The site on this NAC domain-containing protein posed a problem of mixed chemistry: leucines and phenylalanines lay among lysines, arginines and acidic side chains, so a binder had to cover greasy surface while accommodating the charges around it.

The target sequence was: MEPPGERLGYIFHPSAKERLQFLLRFVAKSAMNDEGFITTNLDVYGEEEPWEIYSQGVASGGLEDDDNYRYRYFITKKNKGENNGSWKQQGEEMPIFFKIGNVSTPHVIGTKKKMHHVHEFGHWIMKQYQLSPVFHSRFDEDRKDYVLCAMKREYIDECSFDETPTTRTS

The starting design, a 73-residue minibinder with two helices and an acidic tail, was: EEEEEEEEESEEELERRYRRLLKQLDEALAAHKNNPSEETRRRILEILEGLFNLQFRRRDDDDDDDEDEDERR

This is the structural model for those sequences.
Amino acid sequence: MEPPGERLGYIFHPSAKERLQFLLRFVAKSAMNDEGFITTNLDVYGEEEPWEIYSQGVASGGLEDDDNYRYRYFITKKNKGENNGSWKQQGEEMPIFFKIGNVSTPHVIGTKKKMHHVHEFGHWIMKQYQLSPVFHSRFDEDRKDYVLCAMKREYIDECSFDETPTTRTS
Amino acid sequence: EEEEEEEEESEEELERRYRRLLKQLDEALAAHKNNPSEETRRRILEILEGLFNLQFRRRDDDDDDDEDEDERR
């Protein structure tokens, strides 16, 4: 099956809330309408390394190939032990909520957390999205523990990091 | 200050619709808890989809920038 975006010239780039909406549809076993961009048959937290998982995802589109540094999207079952393999959480898990105008009490619809994975030759970023537990009992139990993962390789700017000077000549 | 908040009227209308959907969600959640069924489940999904669609009519600043500009906050 051909990746849908490679020859169409457009980019699949959902916002955080759109990512949660796709996850909701998956959990509820409704049609996701993601045009095939979201991969649901891989264990993101299993044995494979980030680059192996990423290569099995669907490119988010664009021209030919600019997307090793663009997110690819996966829905996978979350590991209960909160052991995300070699992924390390970066920062706090943040709530995502509906908020319109001056409503003073926004309701949390899900959470987002960012994780990174460092390897000698590459840094990887993942943003994980999870629905609010208030919805767990309303959907099929076999899908309550799933999360959406947006994964990409992080571009490392060698100039901005603690780049050590090269060896001196003396 | 004589402006009638003309621009605020659109915001107020959206807020009212949002509050209504939230109330409907609470009622649907309660109905499903009392009588779990495919119909009550589908009703919850319809309301949630409506909330997502209403949210997308707002300029969503999320922008979920992947670079995590928010990380340092």

All structures and binding outcomes described here were computed, and none was measured.

The first variant paired F52I with D60S, and was predicted to hurt binding badly. Binder Phe52, on the second helix, had nestled among target Lys17, Leu20, Gln21, Leu24, Phe98 and Ile109, whereas Asp60 in the tail had no regular partner. The variant could not be placed reliably. Losing the ring was the likelier cause, though the mutations were not separated, and the start remained the working design.

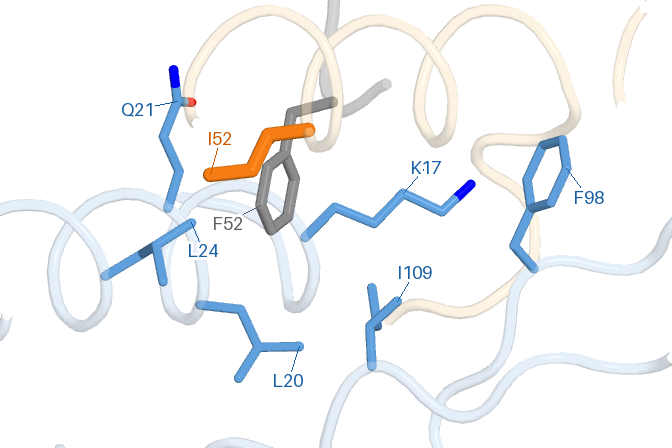
F52I is shown with the old side chain gray, the new one orange, and target Lys17, Leu20, Gln21, Leu24, Phe98 and Ile109 blue. Here and below, any dashes link polar atoms that lie close in one sampled model; the text counts only contacts that most of the models share.

Following R41K and E69L, the complex showed improved predicted binding. On the binder's second helix, Arg41 had touched target Ala28 and hydrogen-bonded to its backbone; the lysine instead lay against target Phe139 and formed a salt bridge with Asp140. Binder Leu45 lost its own contact with Phe139, and tail position 69 stayed free. The new charge pair may have helped, but neither mutation was tested alone. Both were carried forward.

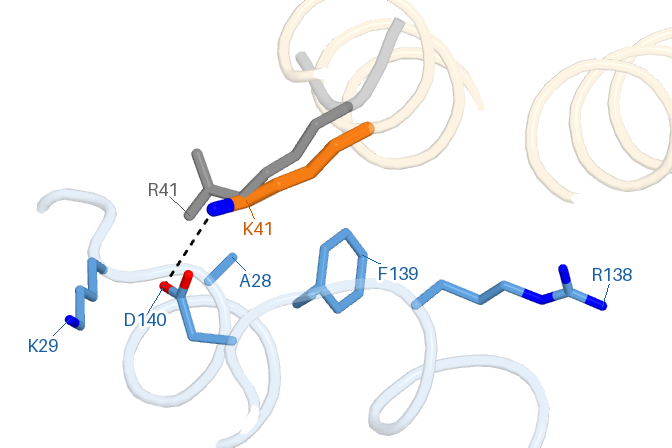
R41K is shown with target Ala28, Phe139 and Asp140.

L29V probably left the binder holding the target far less tightly, according to the prediction. Leu29, on the binder's first helix, had rested against target Val134, and with valine no convincing complex emerged. A shorter, beta-branched side chain might both fall short of the target and suit the helix less well.

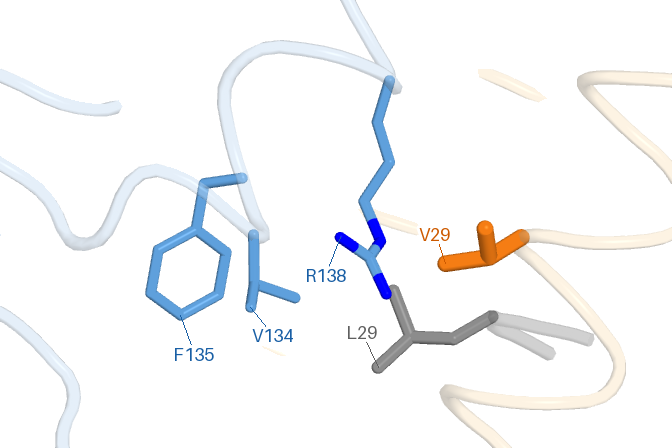
L29V appears beside target Val134, Phe135 and Arg138.

Predicted binding with F56K held about level. Binder Phe56, late in the second helix, had leaned on target Lys17, Glu18 and Gln21. The lysine formed a salt bridge with Glu18 and a hydrogen bond with Gln21, apparently a fair exchange for the ring at this polar patch. The working design kept phenylalanine.

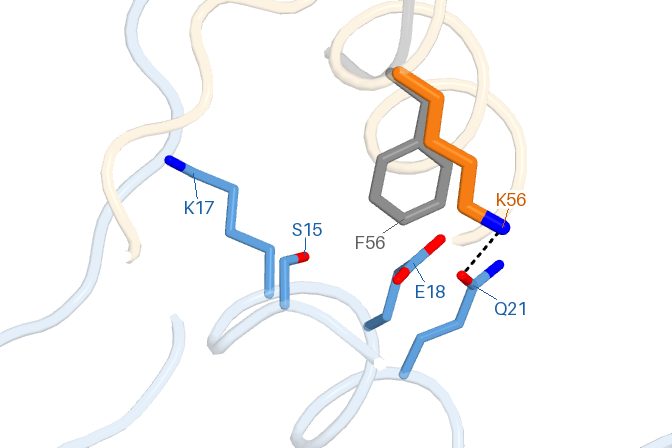
F56K is drawn with target Lys17, Glu18 and Gln21.

The variant with I44L and R58A was a stronger predicted binder than the working design. Both lay on the binder's second helix. Leu44 kept isoleucine's contact with target Arg138 and added Phe139, while Ala58 settled against target Ile100, where arginine had only grazed Ile100 and Gly101. Better nonpolar packing at either place could have accounted for the gain, and both mutations were kept.

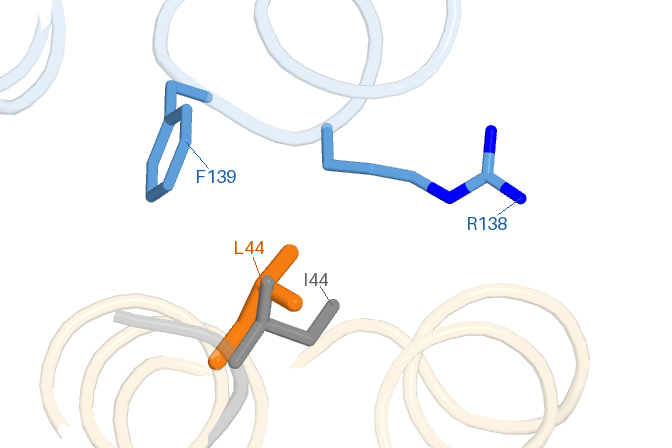
I44L is shown with target Arg138 and Phe139.

Edited by E49D, the binder was expected to bind less strongly. Like the glutamate on the second helix, aspartate hydrogen-bonded to target Gln21 and paired with Arg25, but it no longer lay against that arginine. Binder Phe56 also lost target Gln21, although binder Asp63 gained a salt bridge to target Lys17. Glutamate's extra methylene seemed to supply useful packing, and Glu49 stayed.

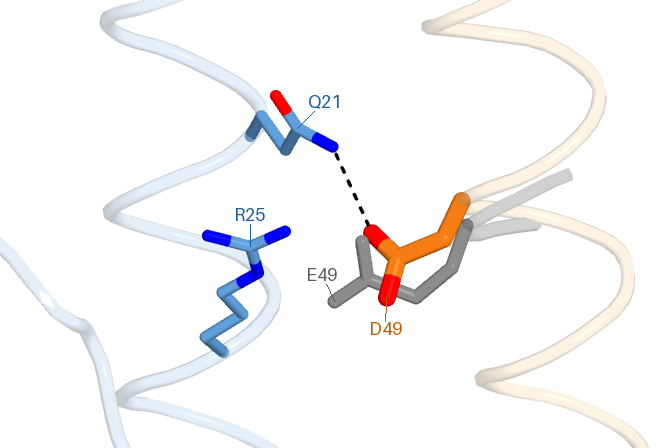
E49D appears with target Gln21 and Arg25.

Next came L45M, which left predicted binding essentially unchanged. Methionine kept this second-helix position's contacts with target Leu24, Ala28 and Phe139, and added Arg25. Other shifts may have cancelled out: binder Leu29, for instance, gained a backbone hydrogen bond to target Arg138, while binder Lys41 lost its salt bridge to target Asp140. Leucine was retained.

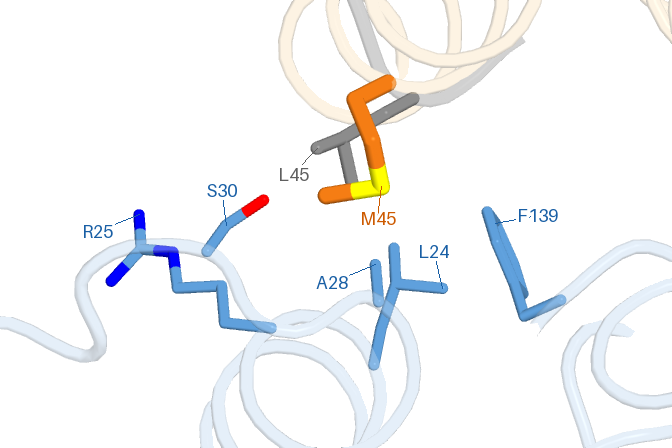
L45M is drawn among target Leu24, Arg25, Ala28 and Phe139.

Following R72K, the modelled complex showed much the same binding. Neither residue, near the tip of the binder's tail, made lasting contact with the target, so a swap that conserved charge presumably had little to disturb. It was not adopted.

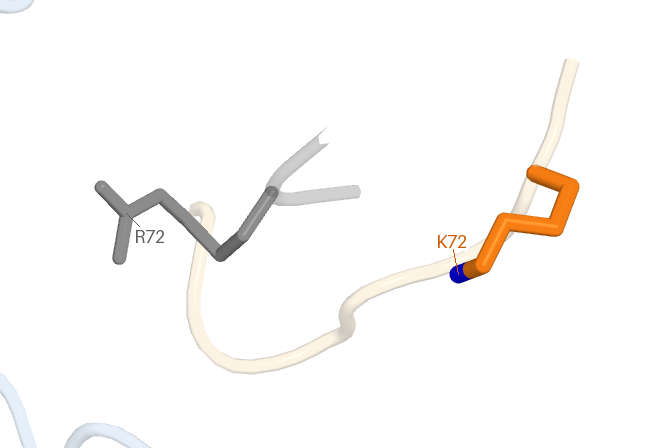
R72K is shown with the old binder laid onto the new pose and no target residue near enough to draw.

L51Q was predicted to leave the binder far more loosely attached. Leu51, on the binder's second helix, had lain against target Phe98, and the glutamine variant found no dependable binding position. I inferred that a polar amide was a poor replacement for hydrocarbon against that ring.

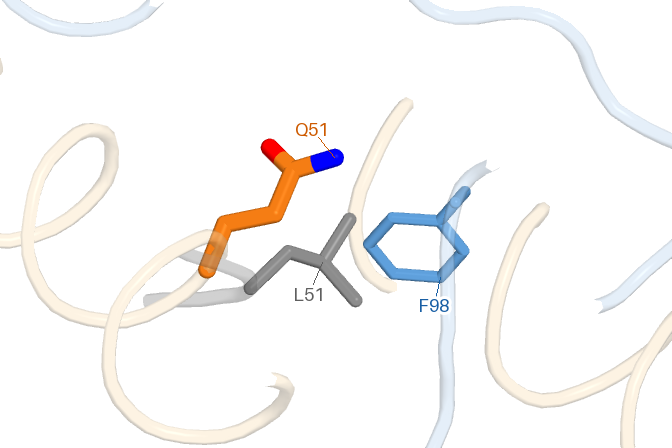
L51Q appears beside target Phe98.

Computed binding with K41R and E71Q held steady. Back at binder position 41, arginine regained target Ala28 and this time also reached Phe139 and Asp140, suggesting that either basic residue could serve. Binder Glu49 lost its packing against target Arg25, and tail position 71 remained unengaged. Neither mutation was kept.

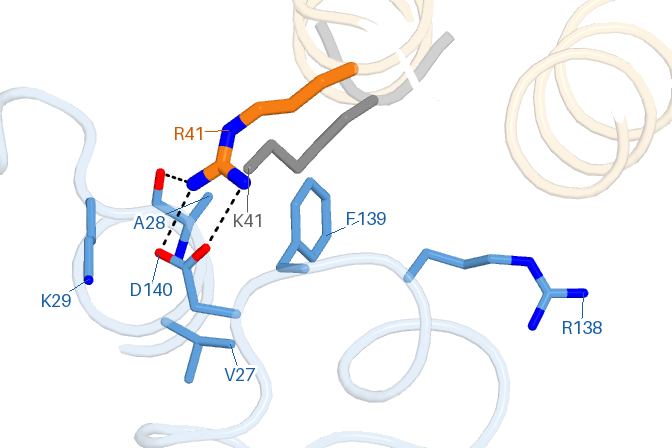
K41R is drawn with target Ala28, Phe139 and Asp140.

The variant with L25M and L45E was a far weaker predicted binder than the working design. Leu25, on the binder's first helix, had touched target His107 and Phe135, while binder Leu45 had sat among target Leu24, Ala28 and Phe139. No trustworthy complex was obtained. Burying a carboxylate in that nonpolar patch seemed the likelier fault, though the methionine could have contributed.

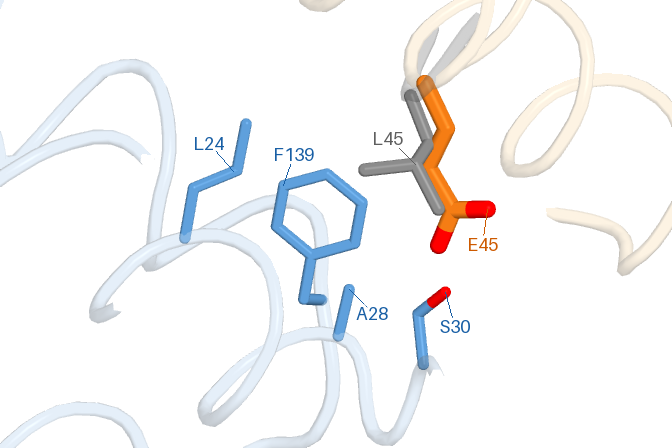
L45E is shown with the variant laid onto the earlier design's pose, near target Leu24, Ala28 and Phe139.

With L45V and E49Q, the binder was expected to bind much less strongly. Again its placement was too uncertain to read new contacts. Valine may have underfilled the space by target Leu24, Ala28 and Phe139, and glutamine lacked the charge to pair with target Arg25. Their shares in the loss could not be separated.

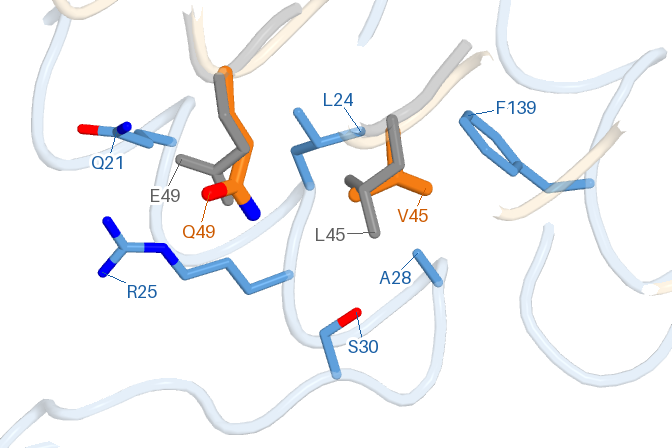
L45V and E49Q appear with target Gln21, Leu24, Arg25, Ala28 and Phe139.

Then came K33F, which hurt predicted binding. Lys33, on the binder's first helix, had only brushed target Arg138, and the phenylalanine found no steady partner. Binder Glu15 lost a hydrogen bond to the backbone of target Asn102, while binder Lys41 and Gln55 gained contacts with target Ala28 and Phe98, respectively. These scattered changes did not clearly explain the result.

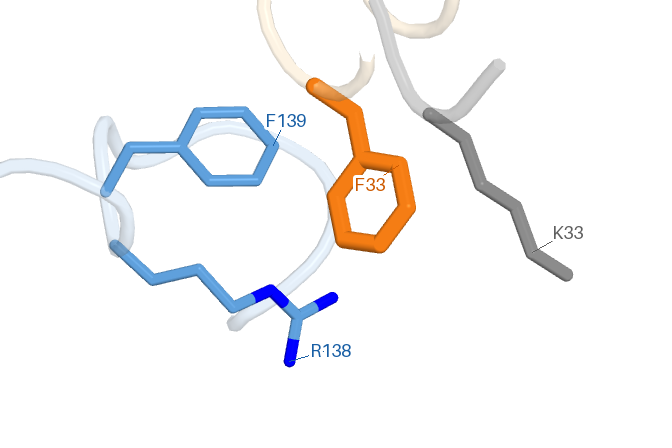
K33F is drawn with target Arg138 and Phe139.

Following L48Y and D64E, the modelled complex showed impaired binding. On the second helix, tyrosine kept leucine's contacts with target Leu24 and Phe135, reached Phe139 and hydrogen-bonded to Arg138. Yet binder Leu29 and His32 lost packing against target Phe135 and Arg138, and binder Tyr18 moved its hydrogen bond from the backbone of target Phe98 to Thr105. The larger ring may have displaced the first helix, but the tail also lost Asp64's salt bridges to target Lys112 and Lys127, so either mutation could have been responsible.

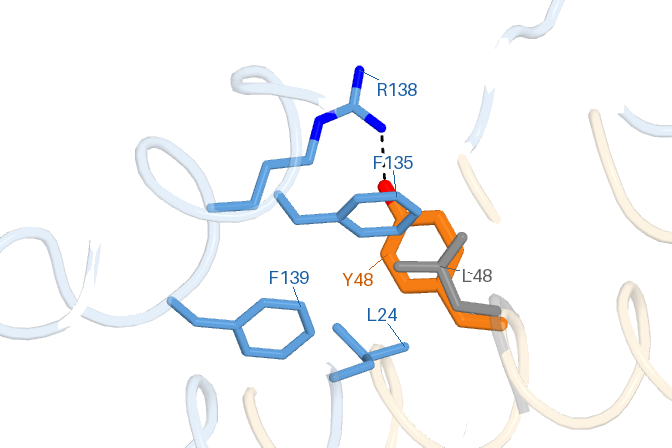
L48Y is shown among target Leu24, Phe135, Arg138 and Phe139.

E39A probably left the binder holding on just as tightly, as computed. Position 39, on the binder's second helix, had no persistent target contact as glutamate or alanine, which fitted the lack of effect. The working design kept glutamate.

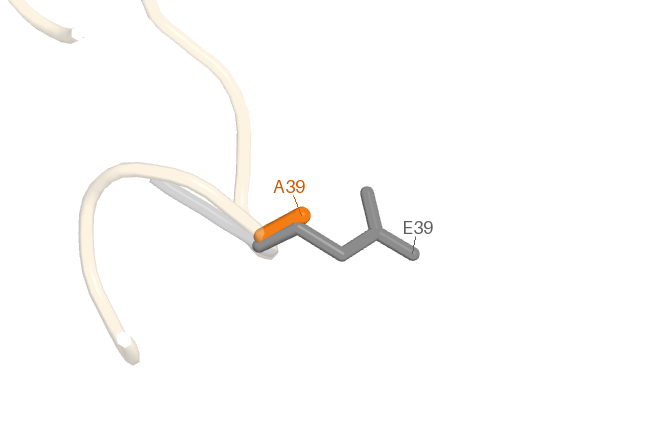
E39A is shown with no target residue close enough to draw.

Predicted binding with H32T improved. His32, on the binder's first helix, had touched target Arg138 and hydrogen-bonded to its backbone. Threonine also touched and hydrogen-bonded to that arginine, and the backbone of binder Leu29 gained a hydrogen bond to it. The smaller side chain perhaps let the arginine settle closer to the helix. This mutation was kept.

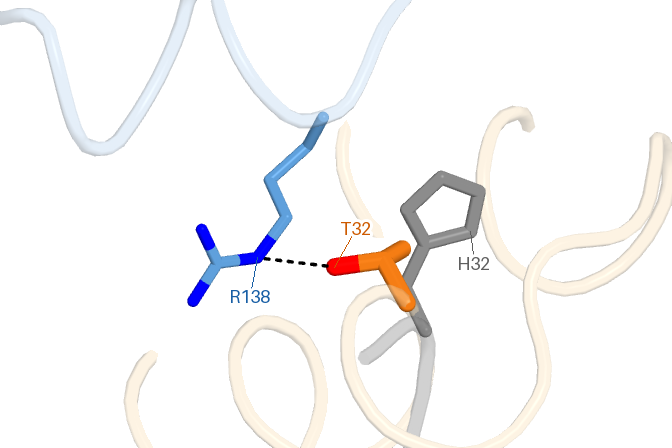
H32T appears beside target Arg138.

The best design overall thus carried H32T, R41K, I44L, R58A and E69L. It was predicted to bind far better than the start, with a confidently modelled interface.

Its sequence was: EEEEEEEEESEEELERRYRRLLKQLDEALAATKNNPSEETKRRLLEILEGLFNLQFRARDDDDDDDEDLDERR

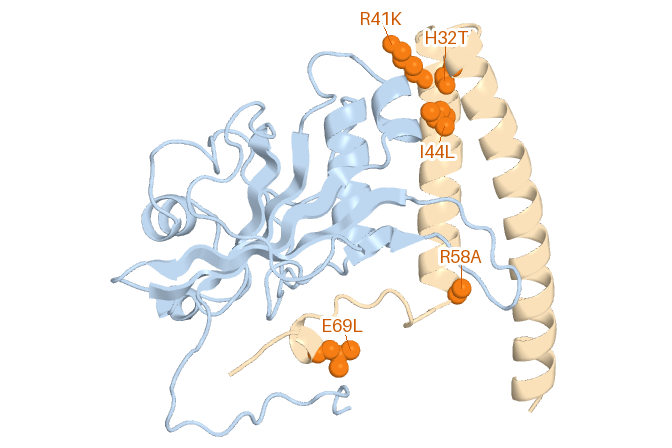
The whole final complex is shown with the target pale blue, the binder pale orange, and side chains that differ from the start as orange spheres.

The predictions favored a binder with a closely fitted nonpolar core: Phe52 among target Leu20, Leu24, Phe98 and Ile109, Leu51 against target Phe98, and leucines at 29, 44, 45 and 48 across the surface formed by target Leu24, Ala28, Val134, Phe135 and Phe139. Methionine was tolerated at binder position 45. Binder Tyr18, never mutated, lay along the target loop from Phe98 to Val103.

Around that core, they favored threonine at binder position 32 beside target Arg138, lysine or arginine at 41 for target Asp140, and glutamate at 49 for target Gln21 and Arg25. Binder position 56 accepted phenylalanine or lysine, and alanine at 58, introduced together with Leu44, fitted against target Ile100. The changes to avoid, some seen only in pairs, were shortening Glu49, placing phenylalanine at 33, and putting beta-branched, polar, charged or oversized side chains into the binder's nonpolar core.